# Mutating a minibinder against a RanBP2-type domain-containing protein

The target was a RanBP2-type domain-containing protein from Gammaproteobacteria.

Target sequence: MRLVYQHENRGLVYSVRNILAMNDIDCHVKNDHSNTMGAELGLGNIQLELWVLDDSEYTRAREIIDEHLQEPENAEDWTCSNCGEINAAQFGLCWNCQTEVNE

Starting binder: SDDVFEKLKDPNFKEKFKAVIRFLIEGGLLRIFAYGGDKETFKEIVKEKIDISDEDIEDIYEILKQLFRKKR

A model of the two together, with the target as the first chain:
């Protein structure tokens, strides 16, 4: 097994796990103490670890992770041309009127 | 059709939707759910901060899945 991702946020680690699973990469989450020590202390600094089971998948797993997480933190919001509302960069439709981006 | 978006016509639901979106943006979480988050993780994280029903959370999740950019 090889470590491919780690973070203190449980949602992030499991989201990356789901991405790898959709790409047929077998992986395992280690150090998940969400129902014991981490939750009791209210600390967000316990590191969950995501491991690929097959060492030969490591490079492919890292490429997939990097591809999905490469978008800039400050990607630009966009203004809907139909209704004028501001939409997050991740949206392909306006949340208010469902007009497609760049329409 | 746009049936998943009909709830956004309700002002109370619309305000909950905006609150959830703002929470996700401020927490740096919107990108994660754009690319691979699941419904149960979404519900768990949102309920820690926002007083909201399971039904409304699930509806918001489905709306977000439709709003996110399609990968090609």
């Amino acid at each position: 097994m090889r470590l491919v991702y780690q973070h203190e946020n449980r949602g992030l680690v499991y989201s990356v796990r789901n991405i790898l699973a959709m790409n047929d990469i077998d992986c395992h989450v280690k150090n998940d103490h969400s129902n014991t020590m981490g939750a009791e202390l209210g600390l967000g600094n316990i590191q969950l670890e995501l491991w690929v089971l097959d060492d030969s998948e490591y490079t492919r797993a890292r490429e997939i992770i990097d591809e999905h997480l490469q978008e800039p933190e400050n990607a630009e919001d966009w203004t809907c041309s139909n209704c004028g509302e501001i939409n997050a960069a991740q949206f392909g439709l306006c949340w208010n009127c469902q007009t497609e981006v760049n329409e | 059709s746009d049936d998943v978006f009909e709830k956004l016509k309700d002002p109370n639901f619309k305000e909950k939707f905006k609150a959830v979106i703002r929470f996700l943006i401020e927490g740096g979480l919107l990108r994660i759910f754009a690319y691979g988050g699941d419904k149960e993780t979404f519900k768990e994280i949102v309920k820690e901060k926002i007083d909201i029903s399971d039904e409304d959370i699930e509806d918001i999740y489905e709306i977000l899945k439709q709003l996110f950019r399609k990968k090609r």

All the structures and outcomes that follow came from computation, and none was measured in a laboratory.

## Step 1: Positions 5 and 18

The first mutations in the binder were phenylalanine 5 to methionine and lysine 18 to arginine. Phe5 had rested on the target's Gln98, and Lys18 on its Trp95.

Computed binding hardly moved, so the starting design remained the baseline. Both new residues kept the same partners, probably because each resembled the one it replaced.

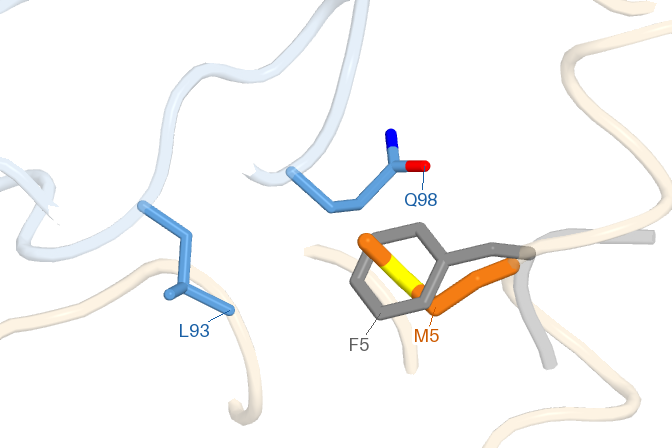
Phenylalanine 5 to methionine, with the old side chain gray, the new one orange, and the target's Leu93 and Gln98 blue. In every panel, a dashed line is a polar contact in that particular model; the text goes by what most predictions agree on, which may be fewer bonds.

## Step 2: Positions 8 and 67

Next came leucine 8 to valine and leucine 67 to phenylalanine. Leu8 had only grazed the target's Trp95. Leu67, in helix 5, had packed against the target's Phe91, Leu93 and Trp95, with backbone hydrogen bonds to Gly92 and Leu93.

This variant was predicted to bind worse and was dropped. It could not be placed reliably on the target, so no contacts could explain why.

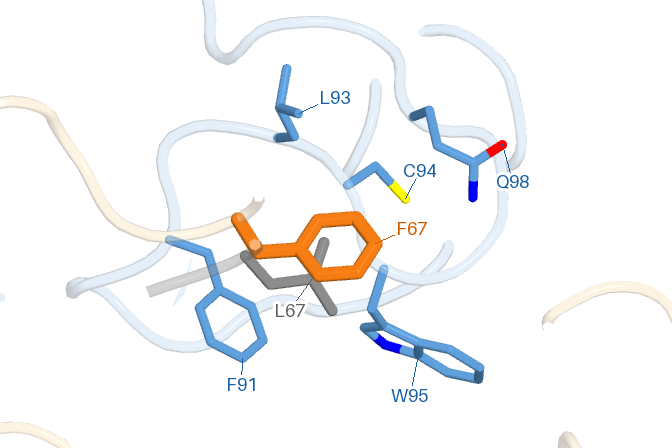
Leucine 67 to phenylalanine, near the target's Phe91, Leu93 and Trp95.

## Step 3: Position 35

Here there was one mutation, tyrosine 35 to aspartate, in helix 3. The tyrosine had leaned on the target's Ile19 and His68.

Computed binding went up, and Asp35 joined the baseline. It kept both contacts and added a hydrogen bond to His68, while the backbone of binder Gly36 gained one to target Asn18. A small carboxylate plausibly suited the histidine better and let the helix settle closer.

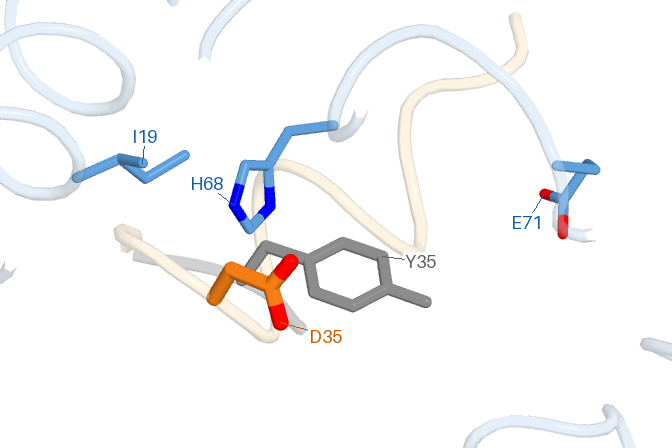
Tyrosine 35 to aspartate, beside the target's Ile19 and His68.

## Step 4: Positions 18 and 45

Lysine 18 to arginine returned, now with isoleucine 45 to methionine in helix 4. The old residues had touched the target's Trp95 and Gly11, respectively.

The pair came out ahead in the prediction and was kept. Arg18 added a salt bridge to target Glu85, Met45 covered target Gly11 and Leu12, and binder Thr41 hydrogen-bonded to target Ser15. Given step 1, methionine's flexible reach seemed the likelier cause, though neither mutation was tested alone.

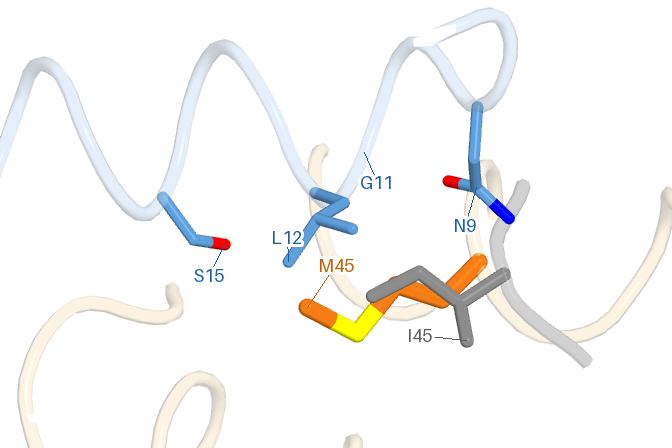
Isoleucine 45 to methionine, with the target's Gly11, Leu12 and Ser15.

## Step 5: Positions 5 and 67

This step combined phenylalanine 5 to serine with leucine 67 to tryptophan. Phe5 had touched target Gln98, and Leu67 the target's hydrophobic patch of Phe91, Leu93 and Trp95.

Computed binding fell sharply, and the baseline stood. Ser5 had no lasting partner. Trp67 still reached the patch but lost the backbone hydrogen bond to target Gly92, and binder Arg69 lost its own to target Gln90. The bulky indole may have pried the backbones apart.

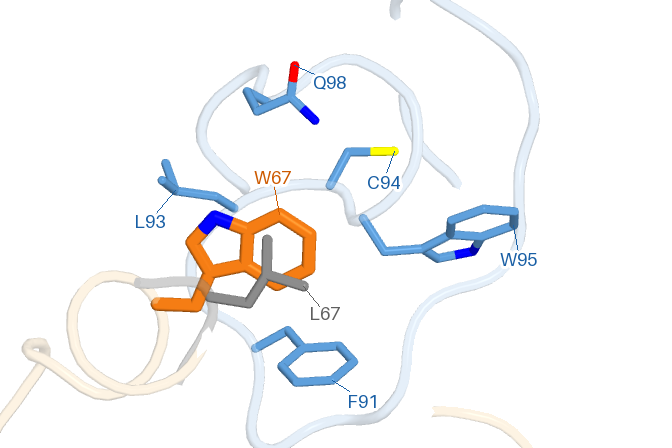
Leucine 67 to tryptophan, among the target's Phe91, Leu93, Cys94 and Trp95.

## Step 6: Positions 14 and 45

Then came lysine 14 to valine and methionine 45 to tyrosine. Lys14 had lain against the target's Trp95 and hydrogen-bonded to its Asn96, while Met45 had covered target Gly11 and Leu12.

The result was expected to be a weaker binder and was set aside. Val14 lost the hydrogen bond, as its side chain had no donor, and Tyr45 touched target Asn9 instead of the methionine's partners. Either loss could have been responsible.

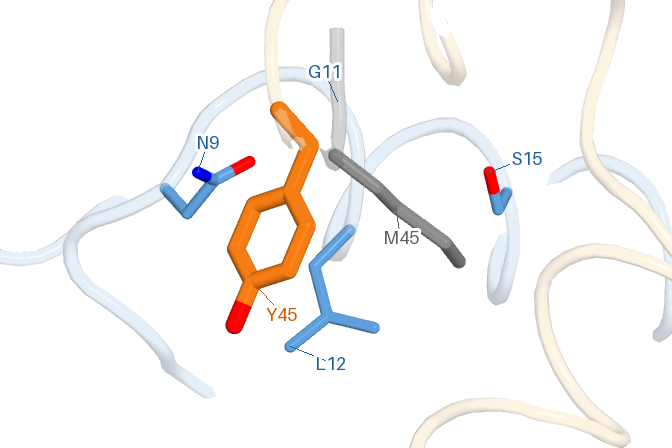
Methionine 45 to tyrosine, near the target's Asn9, Gly11 and Leu12.

## Step 7: Positions 17 and 29

The mutations here were phenylalanine 17 to tyrosine and leucine 29 to tyrosine. Phe17 had packed against the target's Trp95, and Leu29 against its Leu12.

This design was predicted to bind better and became the baseline. Both rings kept those partners, and Tyr17 added a hydrogen bond to the Trp95 backbone. That bond offered a tempting explanation, but this step could not separate the two tyrosines.

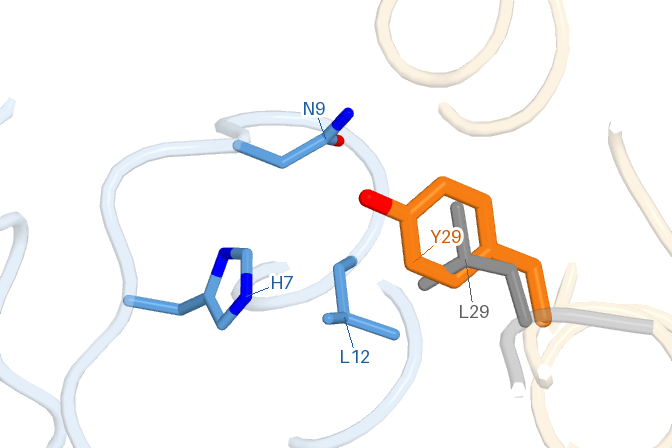
Leucine 29 to tyrosine, beside the target's His7, Asn9 and Leu12.

## Step 8: Positions 8 and 38

Leucine 8 to histidine was paired with aspartate 38 to tyrosine. Leu8, in helix 1, had just brushed the target's Gln98, and Asp38, in a loop, its Asn18.

The pair came out far behind in the prediction and was discarded. No dependable model of the complex emerged, which left the cause open.

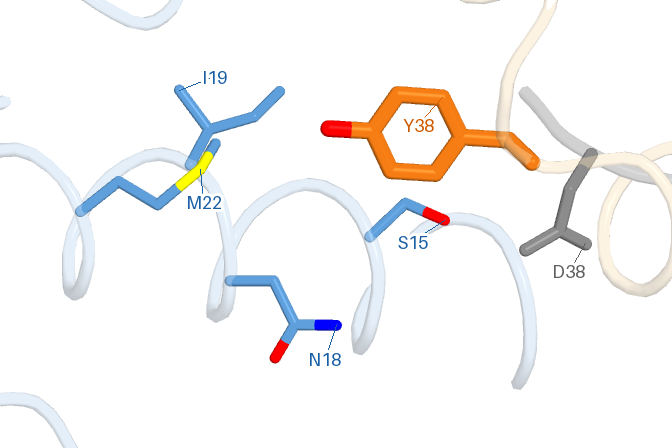
Aspartate 38 to tyrosine, with the target's Ser15, Asn18, Ile19 and Met22.

## Step 9: Positions 8 and 32

Next were leucine 8 to methionine and isoleucine 32 to glutamine. Leu8 had skimmed target Gln98, whereas Ile32, in helix 3, had nestled among the target's Leu12, Ser15, Val16, Ile19, His68 and Leu69.

Computed binding went down steeply, and neither mutation was kept. The binder's placement was too uncertain to read contacts from, but a polar amide in that largely hydrophobic pocket was the natural suspect.

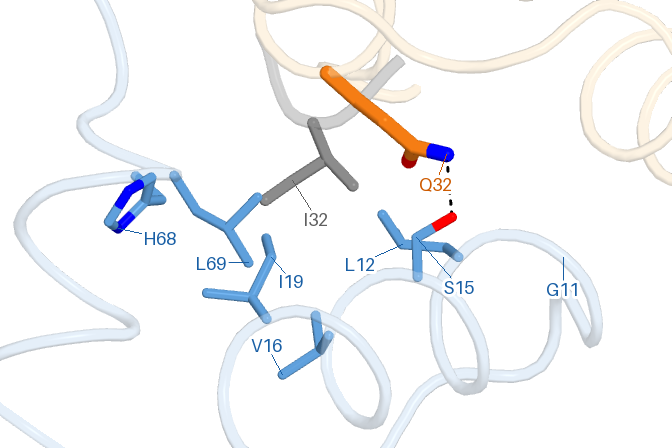
Isoleucine 32 to glutamine, among the target's Leu12, Val16, Ile19 and Leu69.

## Step 10: Positions 2 and 22

This step brought aspartate 2 to asparagine, near the binder's N-terminus, and arginine 22 to glutamate, in helix 2. Neither old residue had consistently touched the target.

The variant was expected to be a stronger binder, and both mutations were carried forward. The new residues made no regular contact either, so the interface did not explain the gain. An effect on the binder's fold or charge was possible.

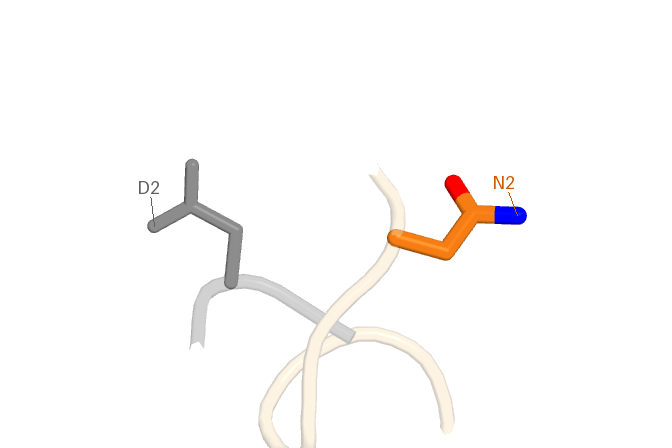
Aspartate 2 to asparagine, with the old binder laid onto the new pose and no target residue near enough to draw.

## Step 11: Positions 29 and 30

Two neighbours in helix 3 changed together: tyrosine 29 to aspartate and leucine 30 to phenylalanine. Tyr29 had spanned the target's His7, Asn9 and Leu12, and Leu30 had met its Gln90 and Phe91.

The design was predicted to bind much worse, so the baseline held. Asp29 reached only Leu12, Phe30 lost both partners, and binder Arg31 gave up a hydrogen bond to the backbone of target Gln70. Thinner packing along this helix was the likely cost.

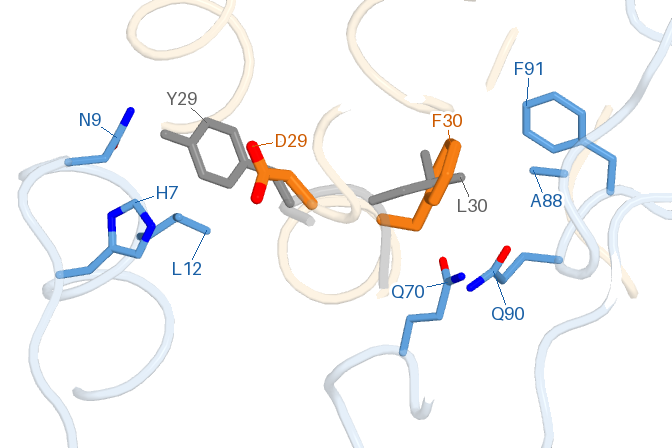
Tyrosine 29 to aspartate and leucine 30 to phenylalanine, with the target's His7, Leu12, Gln90 and Phe91.

## Step 12: Position 29

Tyrosine 29 to leucine, on its own, restored the starting residue where the ring had covered the target's His7, Asn9 and Leu12.

Computed binding dropped a long way, and Tyr29 stayed. Leucine touched only Leu12, just as aspartate had. Since this mutation stood alone, it tied the effect to position 29, where the ring's reach apparently mattered more than hydrophobicity alone.

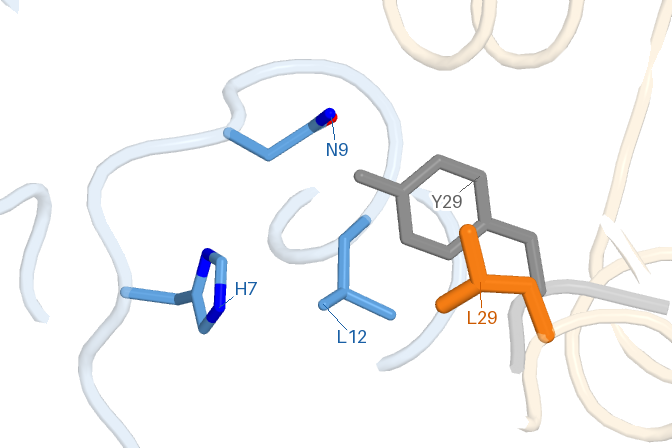
Tyrosine 29 to leucine, beside the target's His7, Asn9 and Leu12.

## Step 13: Positions 25 and 45

Isoleucine 25 to leucine came with methionine 45 to valine. Ile25 had lightly touched target Ala88. Met45 had covered target Gly11 and Leu12, its backbone hydrogen-bonding to Asn9.

The prediction put this pair far behind, and it was not retained. Leu25 packed more fully on Ala88, but Val45 kept only Gly11. Like the original isoleucine, the β-branched valine was probably too short to reach Leu12.

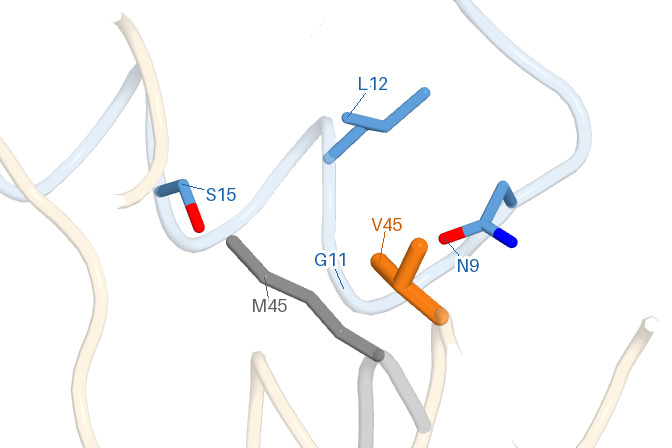
Methionine 45 to valine, near the target's Asn9, Gly11 and Leu12.

## Step 14: Positions 66 and 67

In helix 5, the mutations were glutamine 66 to phenylalanine and leucine 67 to phenylalanine. Gln66 had grazed target Leu93, while Leu67 had sat on the hydrophobic patch, backbone-bonded to target Gly92 and Leu93.

A much weaker binder was predicted, and the baseline was unchanged. Phe66 remained peripheral. Phe67 gained contact with target Gln98 but lost the bond to Leu93, again suggesting that a ring here disturbed the backbone pairing.

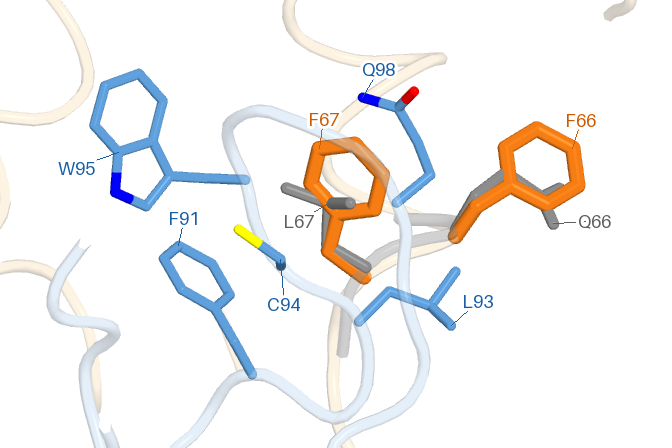
Glutamine 66 and leucine 67, each to phenylalanine, with the target's Phe91, Leu93, Trp95 and Gln98.

## Step 15: Positions 27 and 48

Then came glycine 27 to histidine, in helix 2, and glutamate 48 to aspartate, in a loop. Gly27 had had no regular partner, while Glu48 had packed against and hydrogen-bonded to target Asn9.

Computed binding rose, and both entered the baseline. Neither new residue held on to the target, so contacts did not account for this. Replacing a flexible glycine may have steadied the helix.

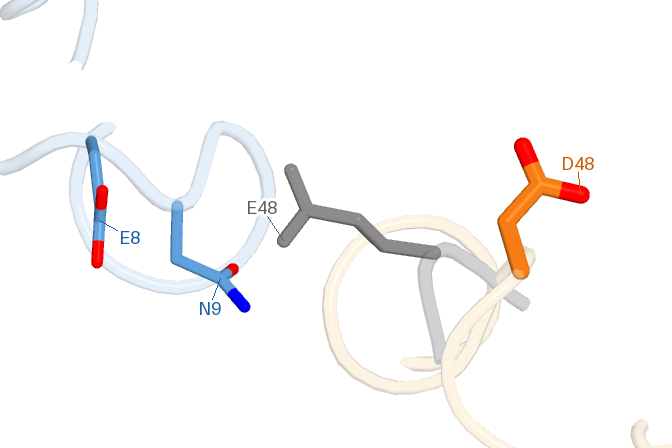
Glutamate 48 to aspartate, with the target's Glu8 and Asn9.

## Step 16: Positions 25 and 30

This step joined isoleucine 25 to lysine with leucine 30 to phenylalanine. Ile25 had brushed the target's Ala88, and Leu30 had rested on its Gln90 and Phe91.

The variant came out behind in the prediction and was dropped. Lys25 formed a salt bridge with target Asp77, and Phe30 touched Ala88, Gln90 and Phe91. However, binder Lys14 and Tyr17 lost their hydrogen bonds to the target, perhaps because the larger ring displaced helix 2.

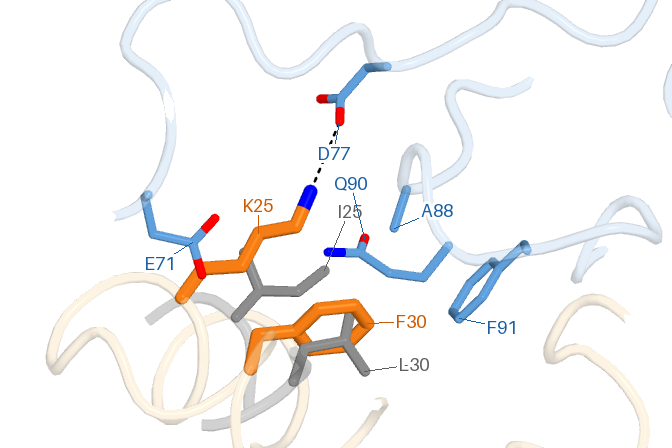
Isoleucine 25 to lysine and leucine 30 to phenylalanine, near the target's Asp77, Ala88, Gln90 and Phe91.

## Step 17: Positions 23 and 67

Phenylalanine 23 to tryptophan accompanied leucine 67 to alanine. Phe23 had made no lasting target contact, while Leu67 had covered the target's Phe91, Leu93 and Trp95.

The design was predicted to bind about as well, and the baseline stayed. Trp23 just reached target Asn9. Ala67 packed only against Phe91, yet kept both backbone bonds to target Gly92 and Leu93. Those bonds seemed to matter more than side-chain bulk.

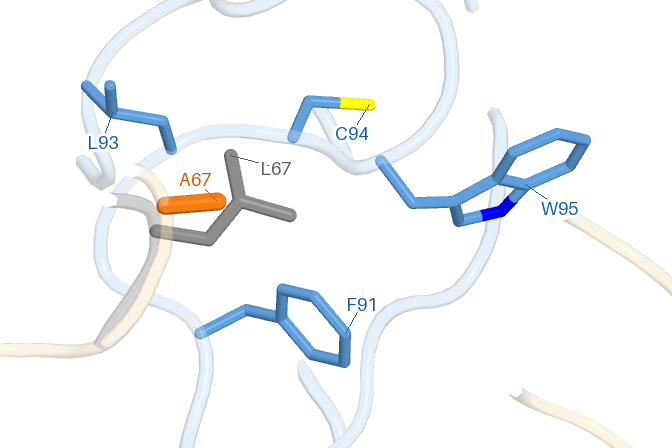
Leucine 67 to alanine, beside the target's Phe91, Leu93 and Trp95.

## Step 18: Positions 25 and 71

Isoleucine 25 to lysine reappeared, this time with lysine 71 to arginine. Ile25 had skimmed target Ala88, and Lys71, in the binder's tail, had lacked a regular partner.

Computed binding stayed roughly level, and neither mutation was adopted. Arg71 remained free, while Lys25 again bridged to target Asp77. The bridge apparently bought little, and the comparison pointed to Phe30 as the likelier trouble in step 16.

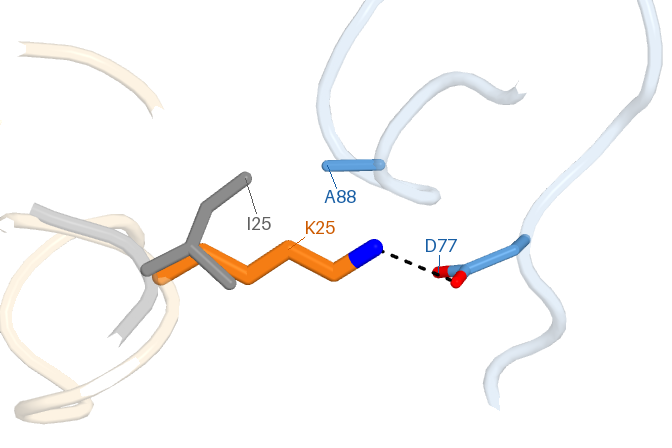
Isoleucine 25 to lysine, with the target's Asp77 and Ala88.

## The final design

The best design was the baseline set in step 15, predicted to bind far better than the start. Its new residues were Asn2, Tyr17, Arg18, Glu22, His27, Tyr29, Asp35, Met45 and Asp48.

Final binder: SNDVFEKLKDPNFKEKYRAVIEFLIEHGYLRIFADGGDKETFKEMVKDKIDISDEDIEDIYEILKQLFRKKR

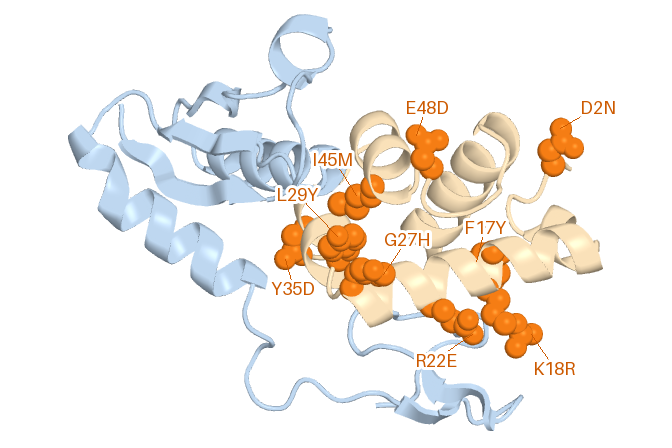
The whole final complex, with the target pale blue, the binder pale orange, and side chains that differ from the start as orange spheres.

So what did this target want? Around its helices, the predictions favored a hydrophobic Ile32 in the pocket, Tyr29 stretching to target His7 and Asn9, and Asp35 hydrogen-bonding to target His68. The last two had the cleanest evidence, from single mutations. A long, flexible Met45 reaching target Leu12 was also preferred.

Along the target's loop from Gln90 to Asn96, the predictions favored leucine at binder position 30 and a modest aliphatic residue at 67, with the backbone bonds of positions 67 and 69 intact. The binder's Tyr17, Arg18 and Ile21 surrounded target Trp95, and its Lys14 hydrogen-bonded to target Asn96.

The things to avoid, judged mostly from paired mutations, were aromatic rings at binder positions 30 and 67, a polar residue at 32, smaller side chains at 29, and valine or tyrosine at 45. In these predictions, an added contact did not make up for disturbing the backbone pairing with the target's loop.